Fitting a minibinder to a putative pyridoxamine 5'-phosphate oxidase domain

A surface that mixes aliphatic, aromatic and charged side chains asks a binder to cover nonpolar carbon without leaving polar groups stranded, away from both water and a partner. Such a site, built from strands, loops and helices, lay on the target here, a Chloroflexota protein containing a putative pyridoxamine 5'-phosphate oxidase domain.

The target sequence was: MAPTNFRSGVQNDNLIDITVTGRTSGRPISLPIWFTLDSNTLYLIPVKGSDTEWYKNLRKTPTIRVSAHGKAVTASAQVHTDQAQLDHVLELFREKYGKNVKSYYPKYDVAVAVPLA

The 64-residue minibinder began as: QRVLSPAQREQMIDEIRRLYLKERGNNGLSSEEALREAFREVAERHGLDPSDFDFEEFAFLLQQ

Folding the sequences together gives this model.
């Protein structure tokens, strides 16, 4: 099942669904989220940084499903905390969503990378 | 001026999330189109005018 078809399907989208495993319940939890896609890596910014619920869930179980247009990819998420990495992800978000995008993120201490292949 | 109690706000957010997840991908709707439609429908169910609320704020609250 081709990650290539998934990537081409979301190139013009602002929202994608993510599904993480609830750290207490063990149940799947799905939500829409802004993303950027750079090469074969999808980037997410938790809205409240490390205090964000889906991020805490991902810290316990790093398996994440990303889905759109009836297609899905499951991957192991990587956490970025280094300032150079955070600056890079934020610049990708500025390029896609505008120079004032940081104002949506009151705390920006982590970003999440989802390698699609 | 519309003022929602915290409980009403939480209920609406939950309803929007459920309706969005049910309807996304239907008939070629983008995720944003499905979310705007879910937001409109849920606001109307509660007797509210969706134009009185900031859609982007509600969309952001769903990202937690």
């Amino acid at each position: 099942m081709a990650p290539t078809n998934f990537r081409s399907g979301v190139q013009n989208d602002n929202l994608i669904d993510i599904t993480v495993t609830g750290r207490t319940s063990g149940r799947p939890i799905s939500l829409p989220i802004w993303f950027t896609l750079d090469s074969n890596t999808l980037y997410l910014i938790p809205v409240k940084g490390s205090d964000t619920e889906w991020y805490k869930n991902l810290r316990k179980t790093p398996t994440i499903r990303v889905s759109a247009h009836g297609k899905a990819v499951t991957a192991s998420a990587q956490v970025h905390t280094d300032q150079a990495q955070l600056d890079h992800v934020l610049e990708l978000f500025r390029e896609k969503y505008g120079k004032n995008v940081k104002s949506y993120y009151p705390k920006y201490d982590v970003a999440v990378a989802v390698p699609l292949a | 001026q519309r003022v929602l109690s915290p409980a009403q706000r939480e209920q609406m957010i939950d309803e929007i999330r459920r309706l969005y997840l049910k309807e996304r991908g239907n008939n070629g709707l983008s995720s944003e189109e499905a979310l705007r439609e879910a937001f409109r429908e849920v606001a109307e169910r509660h007797g509210l005018d969706p134009s009185d609320f900031d859609f982007e704020e509600f969309a952001f609250l769903l990202q937690q």

All structures and effects on binding were computed by a predictive model, and none was measured. Each round made a single swap in the binder, starting from the best design so far, called the parent.

Following Tyr20Val, in the binder's first helix, the complex showed impaired predicted binding. Neither design could be placed reliably on the target, so no contacts explained the difference. The starting design remained the parent.

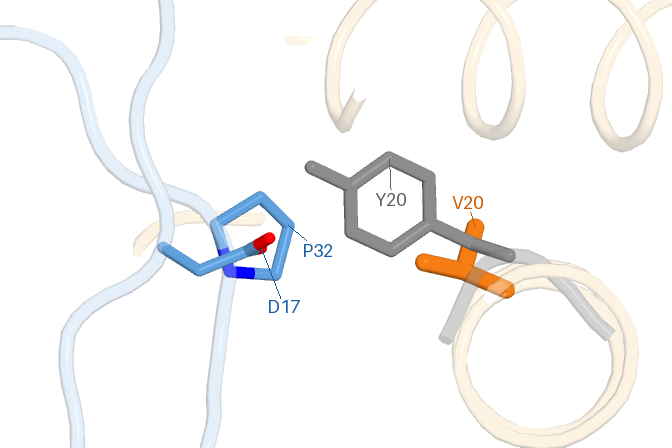
Tyr20Val, with the old side chain in gray, the new one in orange, and target Asp17 and Pro32 in blue. Only one of the repeated predictions is pictured each time, with dashes for its possible hydrogen bonds; a bond that most other predictions lack is treated as absent in the text.

The next swap was Glu56Val, in the third helix, and the modelled hold on the target was tighter. The binder now took a definite position, with Val56 against target Tyr104. A small hydrocarbon side chain probably suited that aromatic ring better than a carboxylate, which is costly to remove from water. This design became the parent.

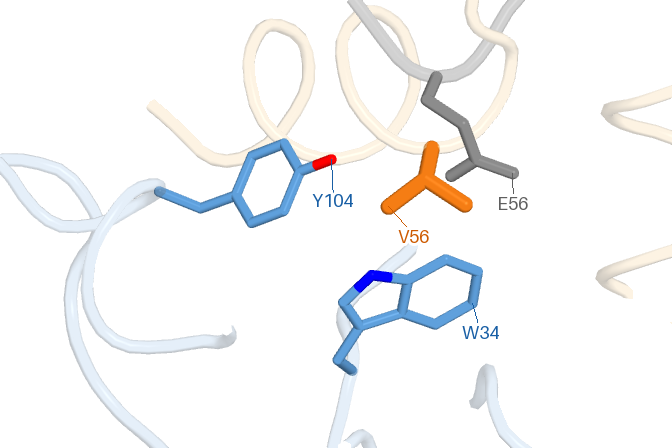
Glu56Val, with target Trp34 and Tyr104.

Carrying Glu32Leu, in the second helix, the binder was predicted to bind far more weakly than its parent. Glu32 had rested against target Leu15, whereas the variant had no dependable placement. Leucine might have seemed a natural partner for Leu15, so that contact alone did not explain the loss. Glu32 stayed.

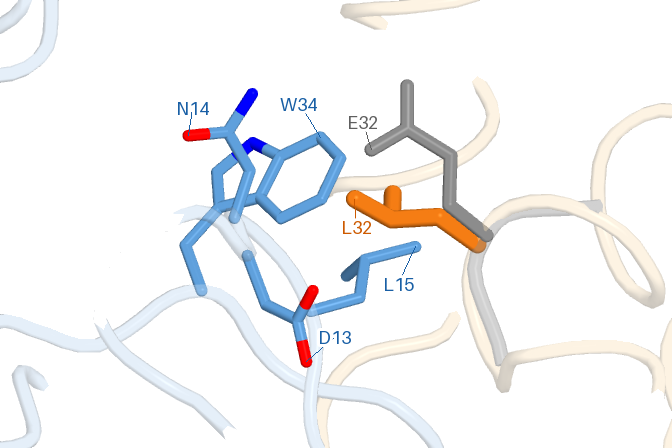
Glu32Leu laid onto the parent's pose, with target Asp13, Asn14, Leu15 and Trp34.

Modelling Phe60Leu, in the third helix, suggested much better binding. Phe60 had touched target Trp34, Val47, Tyr104 and Tyr105, while Leu60 met only Trp34 and Tyr104. The smaller side chain may have fitted these rings more comfortably, making quality of fit more valuable than breadth of contact. The swap was carried forward.

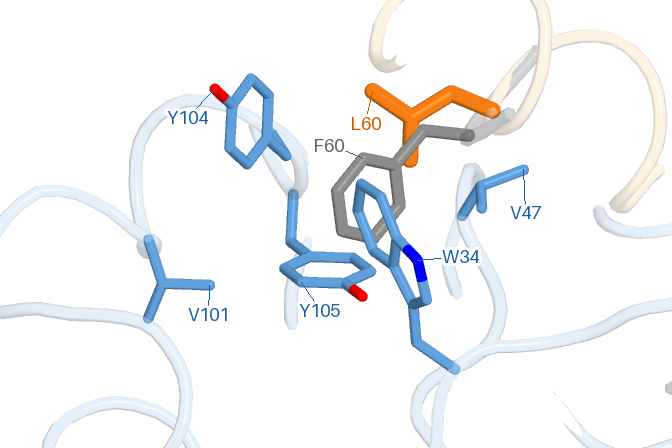
Phe60Leu, with target Trp34, Val47, Val101, Tyr104 and Tyr105.

Following Tyr20Phe, predicted binding fell sharply. In the parent, Tyr20 reached from the first helix to hydrogen-bond with target Asp17 and lie against Leu31 and Pro32; the variant could not be positioned with confidence. Because phenylalanine lacks only the hydroxyl, the bond to Asp17 was probably important. Tyrosine was retained.

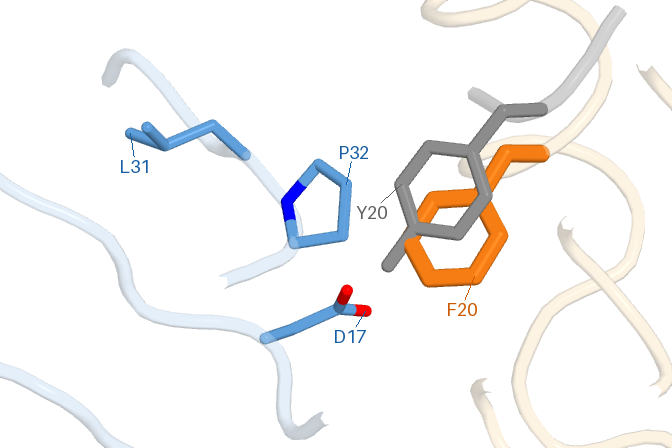
Tyr20Phe, with target Asp17, Leu31 and Pro32.

The next round made Leu35Ala, in the second helix, and the computed hold was looser. Leu35 had only grazed target Leu15 and Pro32, and alanine kept just a faint touch on Leu15. Even light coverage of this nonpolar patch seemed useful, and the parent stood.

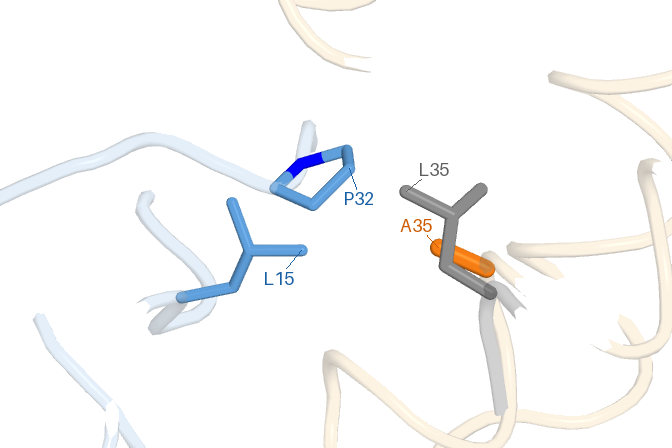
Leu35Ala, with target Leu15 and Pro32.

Carrying Leu35Met instead, the binder was greatly impaired in predicted binding. Methionine settled against target Leu15 and Pro32, which leucine had merely brushed. Elsewhere, however, binder Arg24 lost its hydrogen bond to target Ser30, and binder Ser31 lost both its contact with target Ile16 and its hydrogen bond to the Asp17 backbone. The longer side chain may have gained local packing by displacing its neighbours. It was discarded.

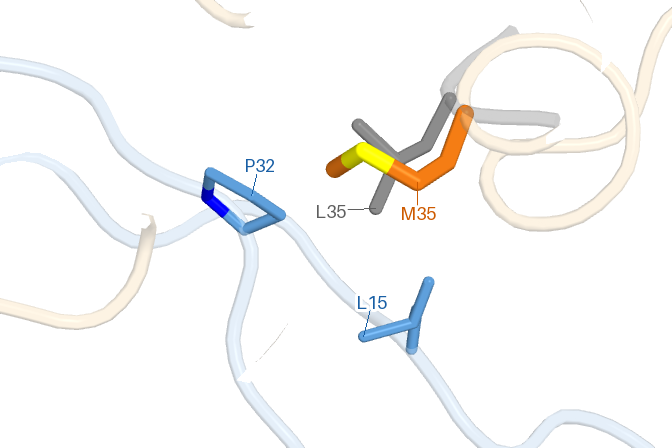
Leu35Met, with target Leu15 and Pro32.

Modelling Leu21Gln, in the first helix, suggested essentially unchanged binding. Leucine had leaned on target Ser30; glutamine hydrogen-bonded to that residue's backbone, and binder Arg24 gained packing against it. The new bond perhaps only repaid the cost of taking polar groups out of water. The parent kept Leu21.

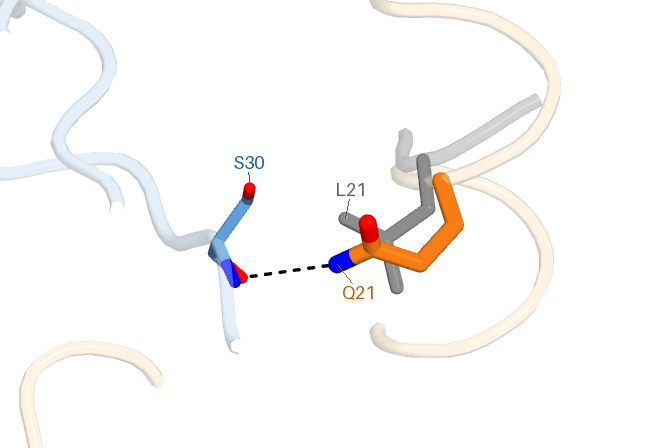
Leu21Gln, with target Ser30.

Following Arg24Glu, also in the first helix, the complex showed weaker predicted binding. Arginine had formed a salt bridge with target Asp17 and a hydrogen bond with Ser30, while glutamate found no lasting partner. Binder Ser31 also lost its contacts with target Ile16 and Asp17. Binder Glu32 gained a hydrogen bond to target Asn14, and binder Leu35 packed against target Leu15, but these apparently could not offset reversing the charge near an aspartate. Arg24 stayed.

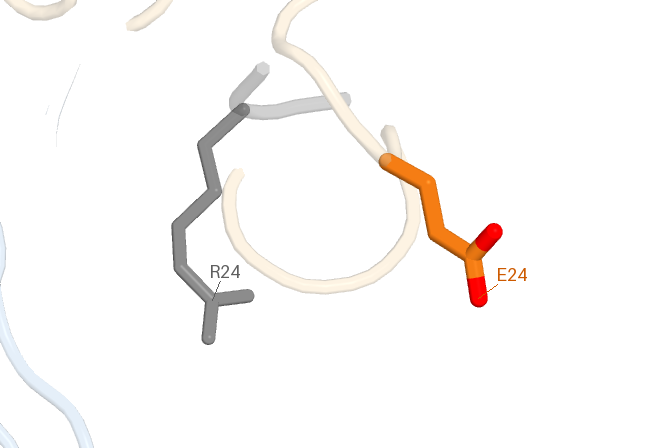
Arg24Glu, with the parent laid onto the new pose and no target residue near enough to draw.

The swap Val56Ile left the modelled hold neither clearly tighter nor looser. Both side chains lay against target Trp34 and Tyr104, so this third-helix position seemed to tolerate an extra carbon without profiting from it. Valine was kept.

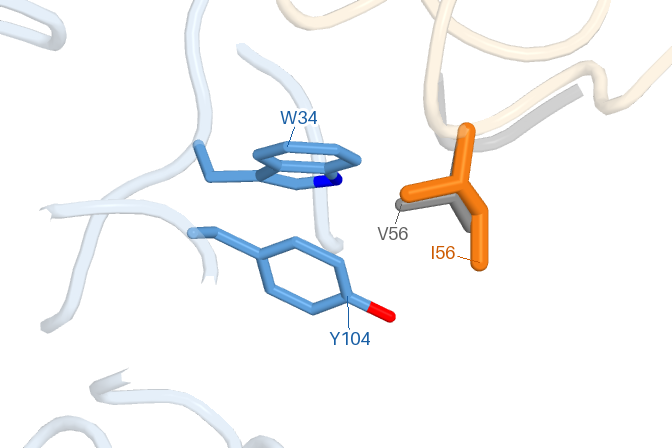
Val56Ile, with target Trp34 and Tyr104.

Carrying Ser31Pro, in the second helix, the binder improved on its parent in predicted binding. Serine had touched target Leu15 and Ile16 and hydrogen-bonded to the Asp17 backbone. Proline gave up that bond but nestled against target Leu15, Ile16, Asp17 and Ala68. Proline is often tolerated near the beginning of a helix, and its rigid ring probably supplied a snug nonpolar surface. This design became the parent.

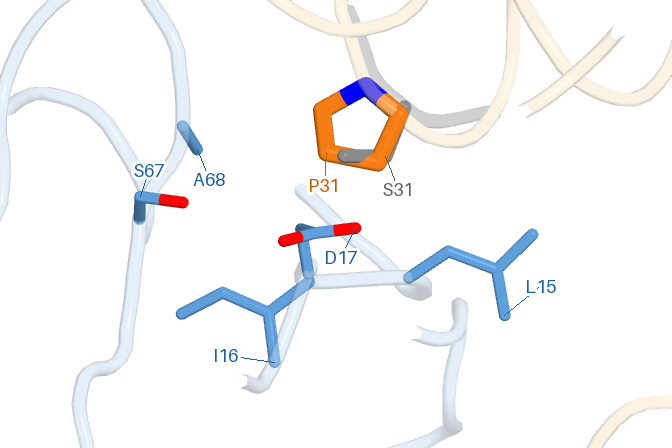
Ser31Pro, with target Leu15, Ile16, Asp17, Ser67 and Ala68.

Modelling Tyr20Phe on this new parent suggested far poorer binding. The ring still lay on target Leu31 and Pro32, but the hydrogen bond and packing with Asp17 were gone. With those nonpolar contacts preserved, the result pointed more directly to the hydroxyl. Tyr20 again stayed.

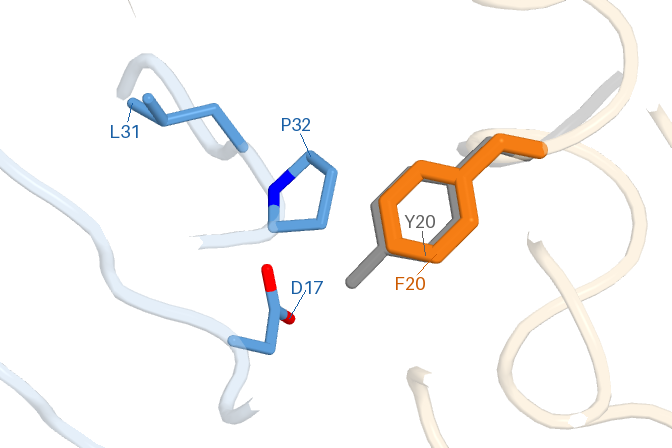
Tyr20Phe, with target Asp17, Leu31 and Pro32.

Following Gln64Phe, in the binder's terminal loop, predicted binding was severely impaired. Glutamine had packed against and hydrogen-bonded to target Lys48, while its backbone bonded to those of target Glu53 and Trp54. Phenylalanine kept only the Trp54 bond. Binder Gln63 gained contact with target Leu31 but lost its own backbone hydrogen bond to Trp54. The bulky ring probably unsettled a tail secured largely by polar interactions, and it was not adopted.

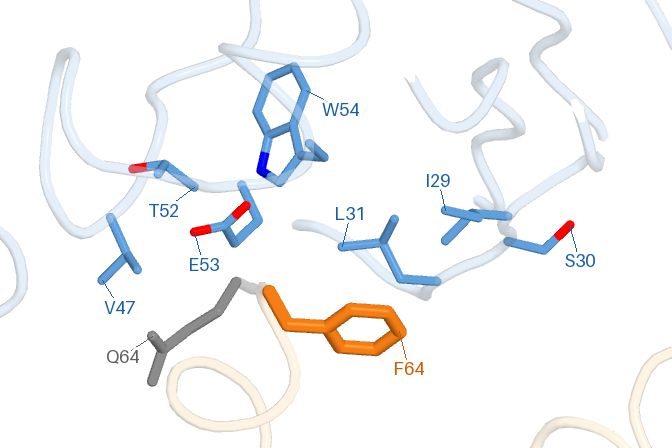
Gln64Phe, with target Ile29, Ser30, Leu31, Val47, Thr52, Glu53 and Trp54.

The next swap was Leu35Phe, and the computed hold was looser. In this parent leucine rested on target Pro32; phenylalanine met Leu15 instead, and binder Glu32 gained a hydrogen bond to the backbone of target Asn14. Since alanine and methionine had also fared worse, the position seemed to depend on leucine's particular size and shape. Leu35 remained.

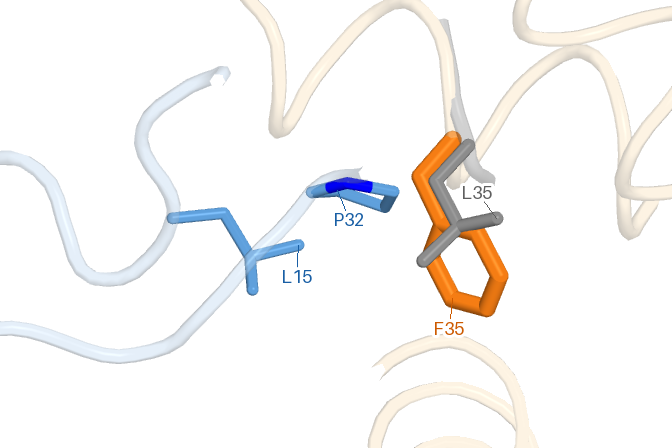
Leu35Phe, with target Leu15 and Pro32.

Carrying Ala43Phe, in the second helix, the binder was expected to bind better than its parent. Neither residue made persistent contact with the target, so the contacts did not explain the gain. Firmer packing within the binder was one untested possibility. The swap was carried forward.

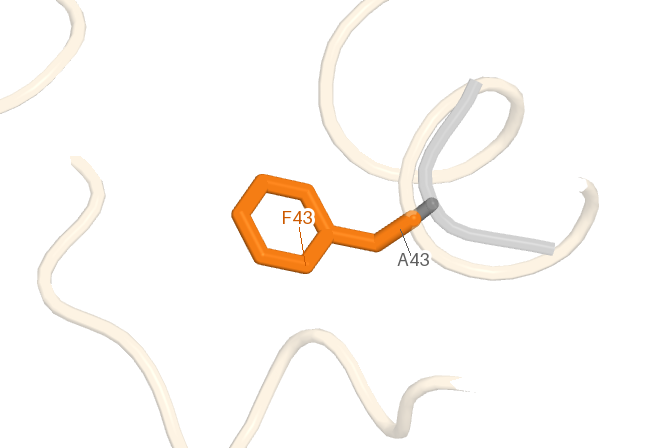
Ala43Phe, with no target residue near enough to draw.

Modelling Pro31Lys suggested much poorer binding. Lysine kept proline's contacts with target Leu15, Ile16, Asp17 and Ala68 and added a salt bridge to Asp17. Yet binder Tyr20 parted from target Leu31, binder Glu32 parted from target Leu15, and binder Arg24 lost its hydrogen bond to target Ser30. Accommodating a long, flexible side chain apparently cost more than the charge pair returned. Pro31 stayed.

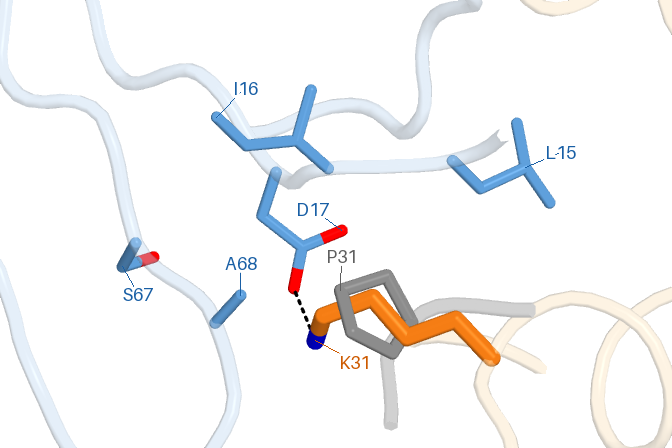
Pro31Lys, with target Leu15, Ile16, Asp17, Ser67 and Ala68.

The best design overall combined Glu56Val, Phe60Leu, Ser31Pro and Ala43Phe. It had a confidently modelled interface and was predicted to bind far better than the starting design.

Its sequence was: QRVLSPAQREQMIDEIRRLYLKERGNNGLSPEEALREAFREVFERHGLDPSDFDFVEFALLLQQ

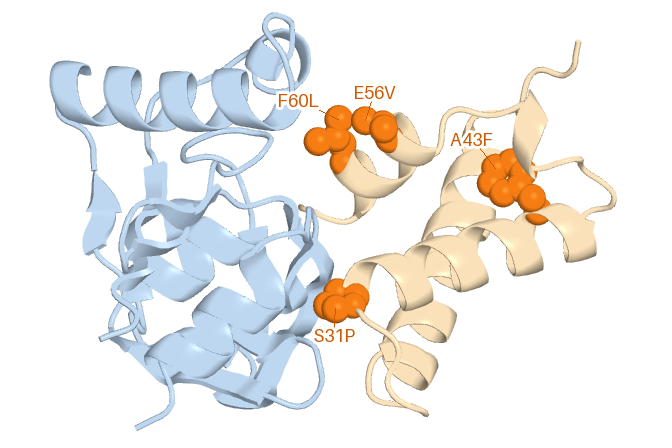
The whole final complex, with the target in pale blue, the binder in pale orange, and side chains that differ from the start as orange spheres.

Taken together, the predictions favored modestly sized aliphatic side chains against target Trp34 and Tyr104: valine or isoleucine over glutamate at binder position 56, and leucine over phenylalanine at 60. Around target Asp17 they favored the hydroxyl of binder Tyr20, the positive charge of Arg24, and a compact proline at 31. They also preferred binder Glu32 beside target Leu15, and binder Leu35 on target Pro32. Binder position 21 accepted leucine or glutamine, while phenylalanine at 43 helped without steady target contact.

At the binder's tail, the predictions favored Gln64, with its hydrogen bonds to target Lys48, Glu53 and Trp54. Binder Leu62 covered target Pro32, and binder Gln63 met target Ile33, Val47 and Trp54, though neither position was varied. The swaps to avoid, by these predictions, were those that removed polar partners of target Asp17, put leucine at binder position 32 or phenylalanine at 64, or bought a local contact at the expense of the surrounding interface.